Researcher: The target is a DUF6984 domain-containing protein from Roseivirga sp. 4D4, possibly just one domain of it: MEMRQIKASEKAFICCLLEKAGRDISIPDCVISLKDGEMGSLSFDTKGAERRQGKIVSGVFKDKDGVIVDFELTVDVHGRLFELDLFKTNYNPLISLPEPSEITFC

The starting design is a 65-residue minibinder: QKEKEEYKREKYLKLFFFVLPNMLFYIHYYRHHHHDDDDEEEEMFGRRINKAIRVLISLLFMILQ

Here is the predicted structure of the unmutated complex.
Amino acid sequence: MEMRQIKASEKAFICCLLEKAGRDISIPDCVISLKDGEMGSLSFDTKGAERRQGKIVSGVFKDKDGVIVDFELTVDVHGRLFELDLFKTNYNPLISLPEPSEITFC
Amino acid sequence: QKEKEEYKREKYLKLFFFVLPNMLFYIHYYRHHHHDDDDEEEEMFGRRINKAIRVLISLLFMILQ
Repeated sequence: MEMRQIKASEKAFICCLLEKAGRDISIPDCVISLKDGEMGSLSFDTKGAERRQGKIVSGVFKDKDGVIVDFELTVDVHGRLFELDLFKTNYNPLISLPEPSEITFC
Repeated sequence: QKEKEEYKREKYLKLFFFVLPNMLFYIHYYRHHHHDDDDEEEEMFGRRINKAIRVLISLLFMILQ
């Protein structure tokens, strides 16, 4: 899987999640899109060297087609971002990331 | 307070019974339509199933608390 520049929409979504979680964590400029059928999941562990500690925030939102998407943002054992895990519940590609008002946090 | 907690539990239950049948259907579909020699397709299938299972387990915890 190839590293790429994080998109502005991805950064904005993650910023919203970090604000809700009350965390001041740096968002990397480079990410890996995980091969999940374009559901939008990202790895921040671009060198594959880190260990997952756990999730810091999770929830759901409705995609533009009305389908529920589950999300989870995790950190590694050093407190840096580890993974943004998105699951679109009908297995189709993600259409768009939500506006902050569209997110239901768990 | 009690009403809000029951409403949340009802939403988690609805999502659980949406995700579970869709996972079973996706497994059935994959078994009958995948190409055996497509390693990327198999990796994607595995990721999707693992995510679905993790979501189902998480929903069960939220429903049962």

How does it sit?

Modeller: Its two helices lie across the target's strands and neighbouring loops. Helix 1 meets target Ile68, Thr89 and Tyr91, while helix 2 covers target Phe87 and pairs basic side chains with target Asp36, Glu72 and Asp85. All structures and outcomes here are computed predictions, untested by experiment.

Researcher: Each step modifies the best design so far, the template. R54F replaces a helix 2 arginine that forms salt bridges with target Glu72 and Asp85. How does its predicted affinity compare with the template's?

Modeller: It falls far short, and no reliable pose emerges. Phenylalanine cannot pair with those carboxylates, which probably explains the loss. Arg54 stays.

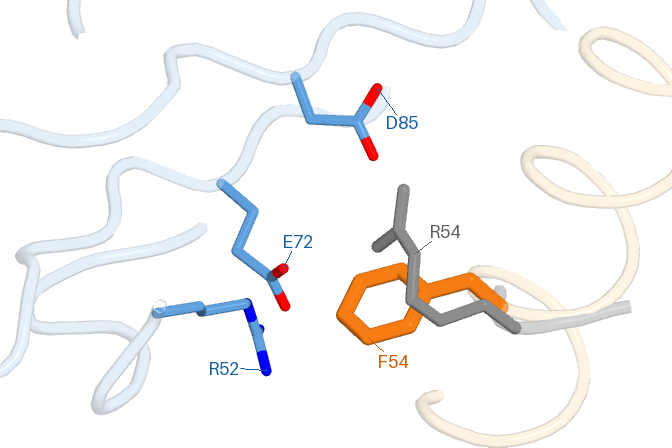
R54F overlaid on the template's pose, with the old side chain gray, the new one orange, and target Arg52, Glu72 and Asp85 blue. The close-ups each come from a single predicted structure, whose polar contacts are dashed; the text counts only contacts that most of the models share.

Researcher: Binder Arg48, on helix 2, hydrogen-bonds to the backbone of target Asp36 and Tyr91 and rests against Met39 and Tyr91. Is R48N a gain, a loss or neutral for binding?

Modeller: A large predicted gain, and it becomes the template. Asn48 keeps the bond to target Asp36 and lies against Asp36 and Tyr91. Binder Asn22 now bonds to target Thr89's backbone, and binder Met44 reaches target Lys35. The shorter side chain may let both helices settle closer.

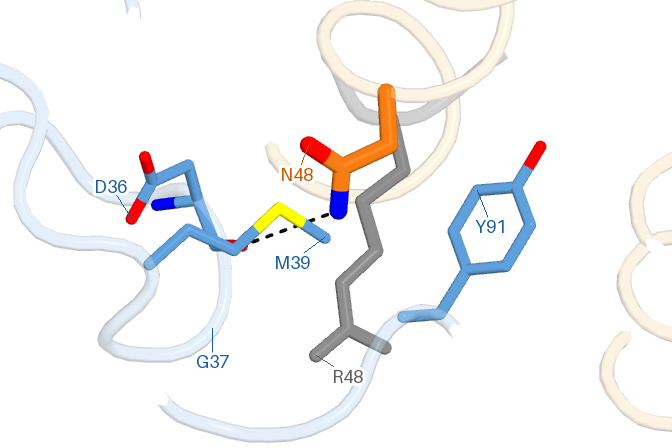
R48N with target Asp36, Gly37, Met39 and Tyr91.

Researcher: Characterise the outcome of A52G, which removes a helix 2 methyl group resting on target Phe87.

Modeller: Improved predicted binding, so it is carried forward. Gly52 only grazes target Phe87 and Tyr91, but binder Phe18 gains target Val67 and Asn90, and binder Val19 gains Phe87. Losing the methyl perhaps makes room for helix 1 to approach.

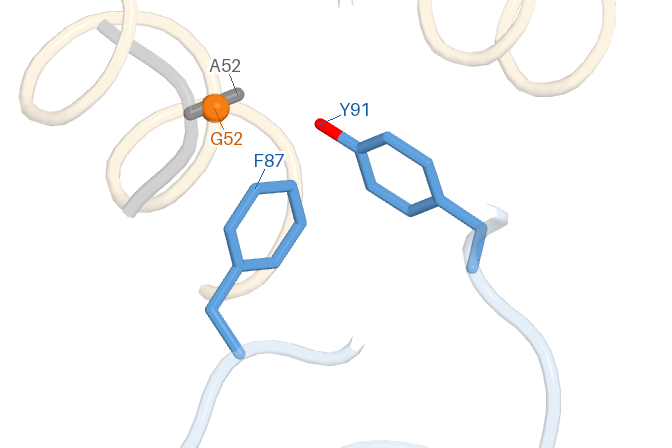
A52G with target Phe87 and Tyr91.

Researcher: Binder Arg47 hydrogen-bonds to target Lys35's backbone. Does R47K make this a weaker binder?

Modeller: Yes, it is predicted to be weaker, so Arg47 stays. The lysine finds no lasting contact, and binder Asn22 loses its bond to target Thr89. Charge alone seems insufficient here; arginine's reach and hydrogen-bonding group may matter.

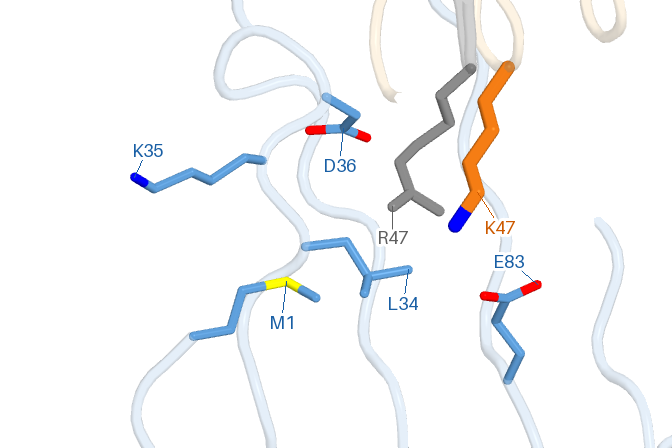
R47K with target Met1, Lys35, Asp36 and Glu83.

Researcher: Binder Glu43, on helix 2, has no consistent target contact. Would E43A strengthen the grip?

Modeller: No, modelled binding stays roughly where it was, and the template is retained. Alanine makes no consistent contact either, so there is probably little at stake.

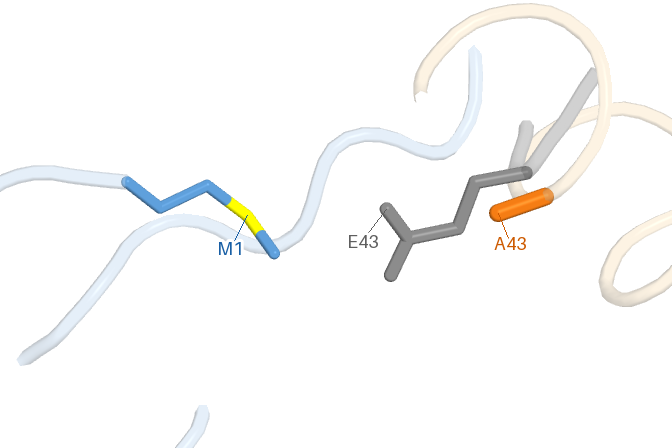
E43A with target Met1.

Researcher: Binder Met23, on helix 1, leans on target Tyr91. How does M23S compare with the template?

Modeller: It matches closely in predicted affinity and is not adopted. Ser23 still touches Tyr91 and adds a hydrogen bond to it, and binder Asn22 also meets that tyrosine. However, binder Phe18 loses target Val67, and binder Asn48 loses a backbone hydrogen bond with Tyr91. These changes may cancel.

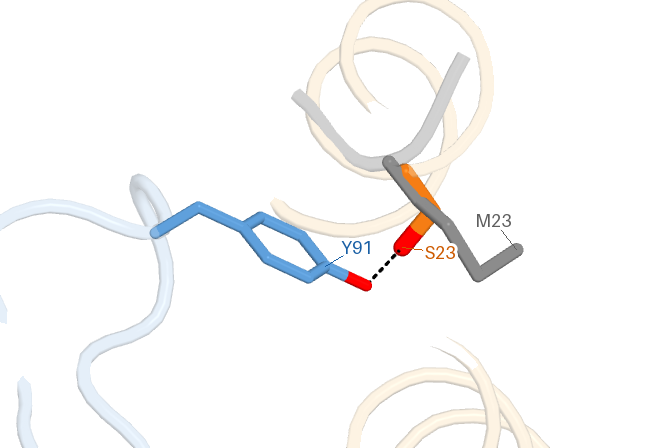
M23S with target Tyr91.

Researcher: One step combines L15F, N22L, E40G and I49L. In the template, Leu15 touches target Ile68 and Thr89, Asn22 meets target Thr89 and Asn90, Glu40 meets target Lys35, and Ile49 brushes target Tyr91. Gain, loss or neutral?

Modeller: A large predicted loss, with no dependable pose. Leucine cannot reproduce Asn22's side-chain hydrogen bonding, which may contribute, but no mutation is isolated. The template stands.

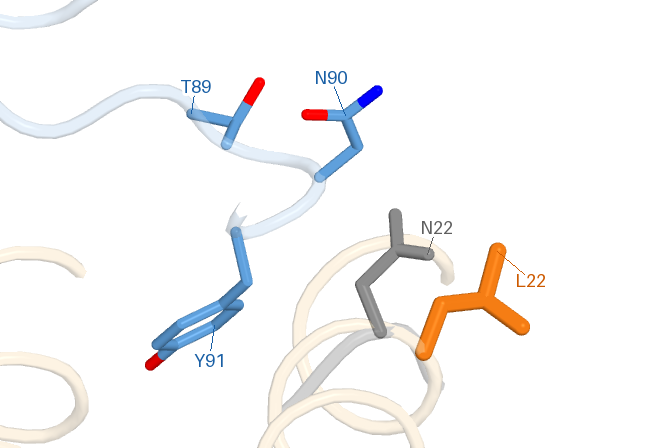
N22L overlaid on the template's pose, with target Thr89, Asn90 and Tyr91.

Researcher: Characterise L15R, F18M, I49H and R54N together. Besides binder Leu15 and Ile49, this changes Phe18, which contacts target Val67, Thr89 and Asn90, and Arg54, now paired with target Asp85.

Modeller: Severely impaired predicted binding, so the set is dropped. The binder cannot be placed with confidence. Putting charge beside target Ile68 and removing the salt bridge are both plausible causes.

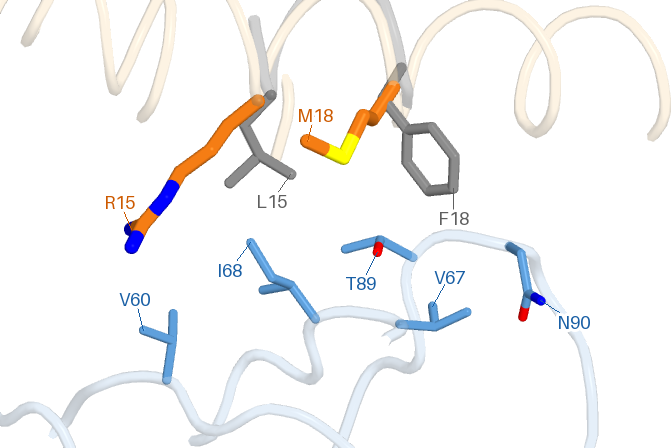
L15R and F18M overlaid on the template's pose, with target Val67, Ile68, Thr89 and Asn90.

Researcher: Binder Tyr26, on helix 1, sits against target Tyr91. Does Y26W weaken binding?

Modeller: Yes, greatly in the prediction, and Tyr26 stays. Tryptophan still touches Tyr91, and binder Arg47 gains a salt bridge with target Glu83, but binder Asn22 loses its bond to target Thr89. The larger ring may nudge helix 1 out of position.

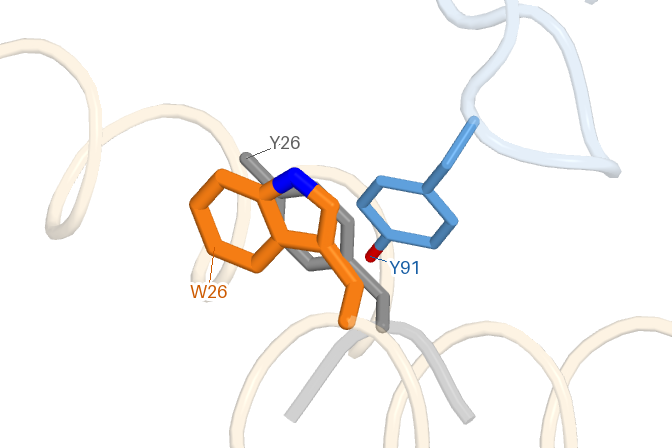
Y26W with target Tyr91.

Researcher: Binder Leu24, also on helix 1, has no stable contact with the target. Would L24I tighten the grip?

Modeller: No, predicted binding is about the same, and the template is unchanged. Isoleucine also stays out of contact, and a similar hydrophobic side chain presumably disturbs little.

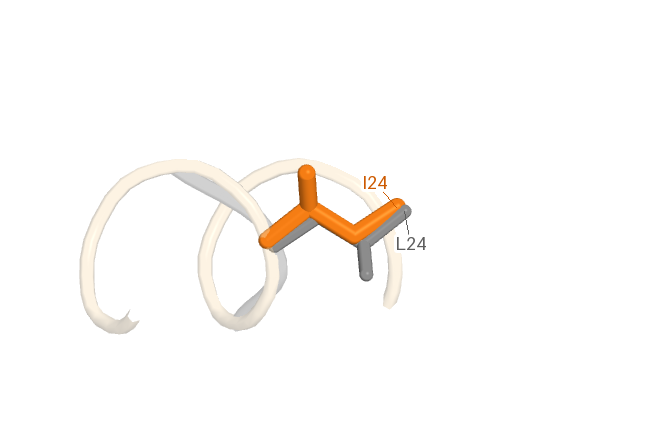
L24I, with no target residue near enough to draw.

Researcher: Binder Lys51, on helix 2, forms salt bridges with target Asp36 and Asp85, hydrogen-bonds to Ser41 and the Leu86 backbone, and lies along Phe87. How does K51I compare with the template?

Modeller: Its predicted affinity falls far short, so Lys51 stays. Isoleucine keeps only target Phe87. Binder Arg47 picks up target Asp85, while binder Asn22 loses its bond to target Thr89. This acidic, polar site appears to need lysine's charged tip.

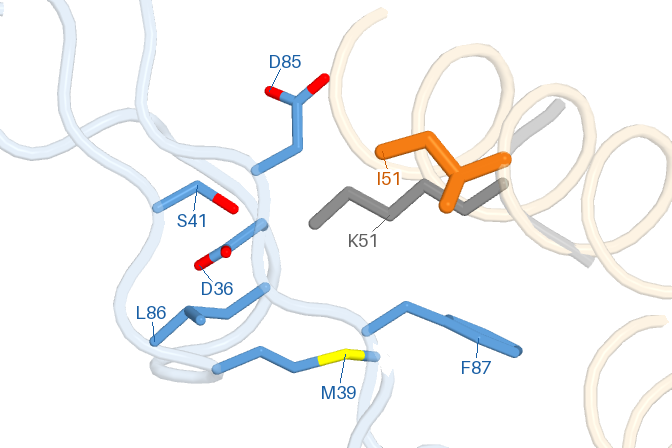
K51I with target Asp36, Ser41, Asp85, Leu86 and Phe87.

Researcher: Now M23Y, R47K, N48V and K51V. The old residues contact, respectively, target Tyr91, Lys35, Asp36 with Tyr91, and that acidic site. Would you label it gain, loss or neutral?

Modeller: A large computed loss, and it is discarded. There is no trustworthy pose. R47K already hurts alone, and valine, like isoleucine, lacks Lys51's charge, though the contributions cannot be separated.

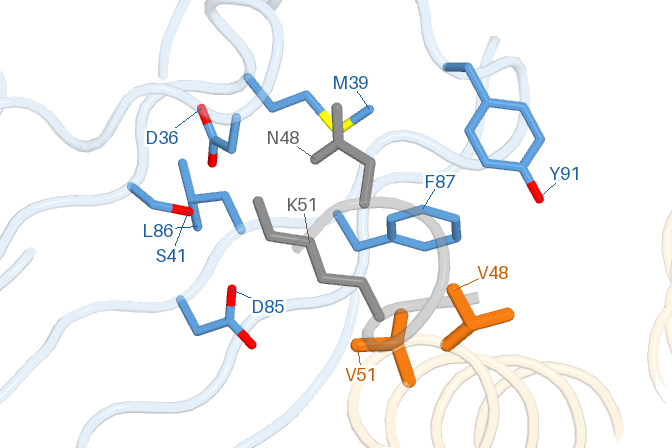
K51V and N48V with target Asp36, Asp85, Phe87 and Tyr91.

Researcher: Characterise L15T, V19K, Y26T and N48H. Binder Leu15 and Val19 cover target Ile68, Phe87 and Thr89 between them, while binder Tyr26 and Asn48 meet target Tyr91, with Asn48 also bonding to target Asp36.

Modeller: Predicted binding is heavily impaired, and the template holds. With the pose uncertain, I can only suggest that polar and charged replacements suit helix 1's hydrophobic contacts poorly, or that histidine crowds the target's loops.

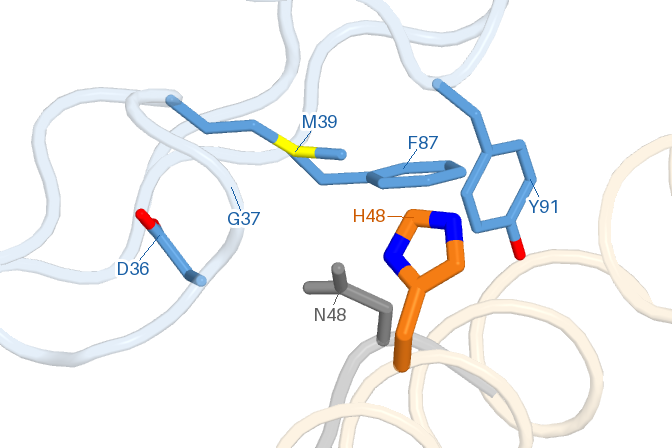
N48H overlaid on the template's pose, with target Asp36, Met39, Phe87 and Tyr91.

Researcher: Take V19M, N22Y, Y26L and M44S. The old helix 1 residues span target Phe87, Thr89, Asn90 and Tyr91, and binder Met44 rests on target Lys35 and Asp36. Is this a weaker binder?

Modeller: Yes, it is expected to be much weaker and is not kept. No convincing pose appears. Extra bulk at binder positions 19 and 22 might obstruct the approach to target Thr89, but any of these mutations could contribute.

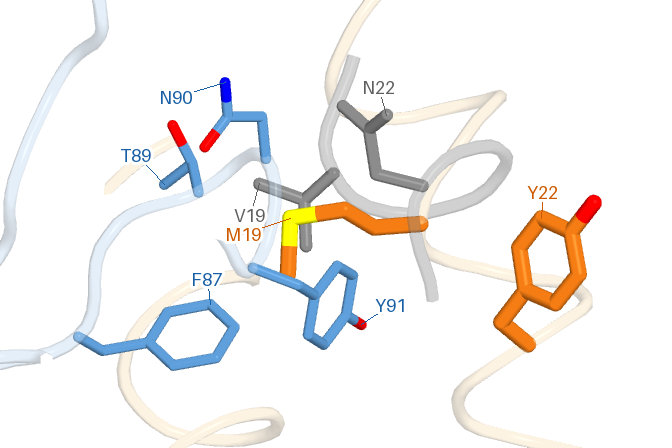
V19M and N22Y with target Phe87, Thr89, Asn90 and Tyr91.

Researcher: Would F18N, M23L, Y26K and K51I strengthen the grip? Binder Phe18 touches target Val67, Thr89 and Asn90, binder Met23 and Tyr26 touch target Tyr91, and binder Lys51 occupies the acidic site.

Modeller: No, they sharply weaken the modelled grip, and the template remains. The pose is unresolved. K51I is very damaging alone, so this says little about the other mutations.

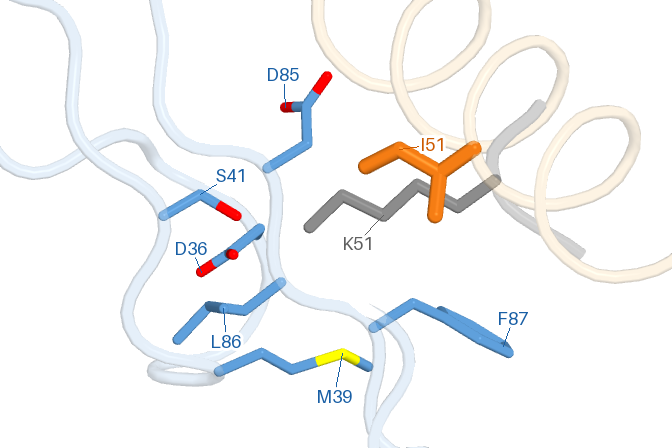
K51I with target Asp36, Ser41, Asp85 and Phe87.

Researcher: Consider Y12D, M23S, D37G and M44V. Binder Tyr12, on helix 1, and Asp37, in the loop, have no regular target contact. Binder Met23 touches target Tyr91, and binder Met44 touches target Lys35 and Asp36. How does this compare with the template?

Modeller: It outperforms the template in predicted affinity and replaces it. Binder Asp12 and Gly37 stay out of contact, Val44 keeps methionine's partners, and Ser23 hydrogen-bonds to target Tyr91. Binder Asn22, Glu43 and Asn48 gain target Tyr91, Lys35 and Met39, respectively, while the contacts lost with M23S alone are lost again. Since M23S alone is neutral, the other mutations probably contribute, but the contacts do not reveal which.

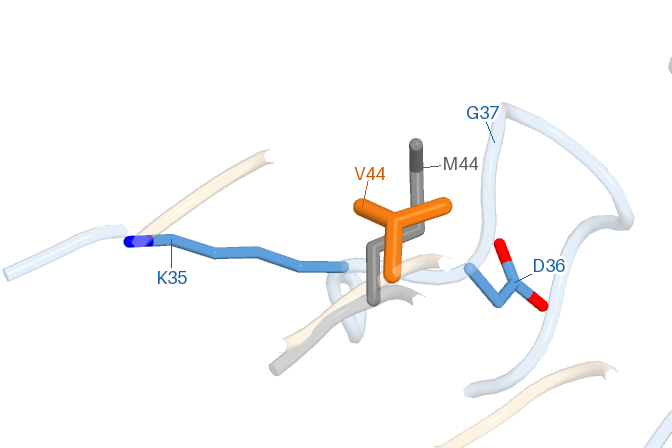
M44V with target Lys35, Asp36 and Gly37.

Researcher: Which design is best overall?

Modeller: That one, carrying Y12D, M23S, D37G, M44V, R48N and A52G. It is predicted to bind far better than the start, with a confidently modelled interface. Its sequence is: QKEKEEYKREKDLKLFFFVLPNSLFYIHYYRHHHHDGDDEEEEVFGRNINKGIRVLISLLFMILQ

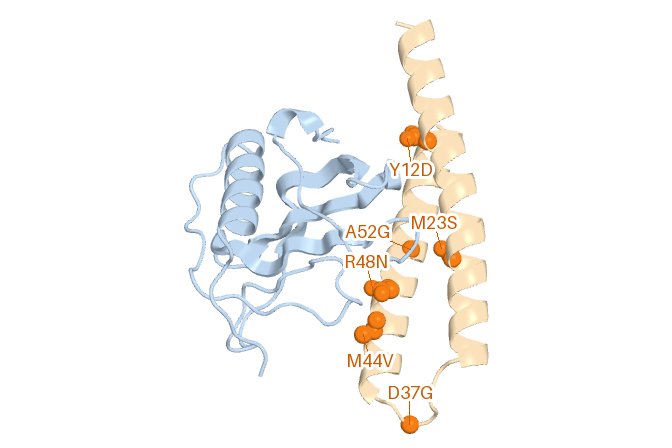
The final complex, with the target pale blue, the binder pale orange and side chains that differ from the start as orange spheres.

Researcher: What does this target want from a binder?

Modeller: On helix 2, the predictions favor lysine at 51 for target Asp36 and Asp85, arginine at 47 for the target's Lys35 backbone, and arginine over phenylalanine at 54, although its salt bridge does not appear in the final interface. They also favor compact residues near target Phe87 and Tyr91: asparagine at 48 and glycine at 52.

On helix 1, they favor tyrosine over tryptophan at 26. The best design retains hydrophobic Leu15, Phe18 and Val19 around target Thr89, with binder Asn22 bonding to its backbone, though none of these is varied alone. Binder position 23 accepts methionine or serine, and 24 and 43 tolerate the mutations tried. The predictions argue against trading the basic residues for hydrophobic ones, assuming lysine can stand in for arginine, or adding bulk beside target Tyr91.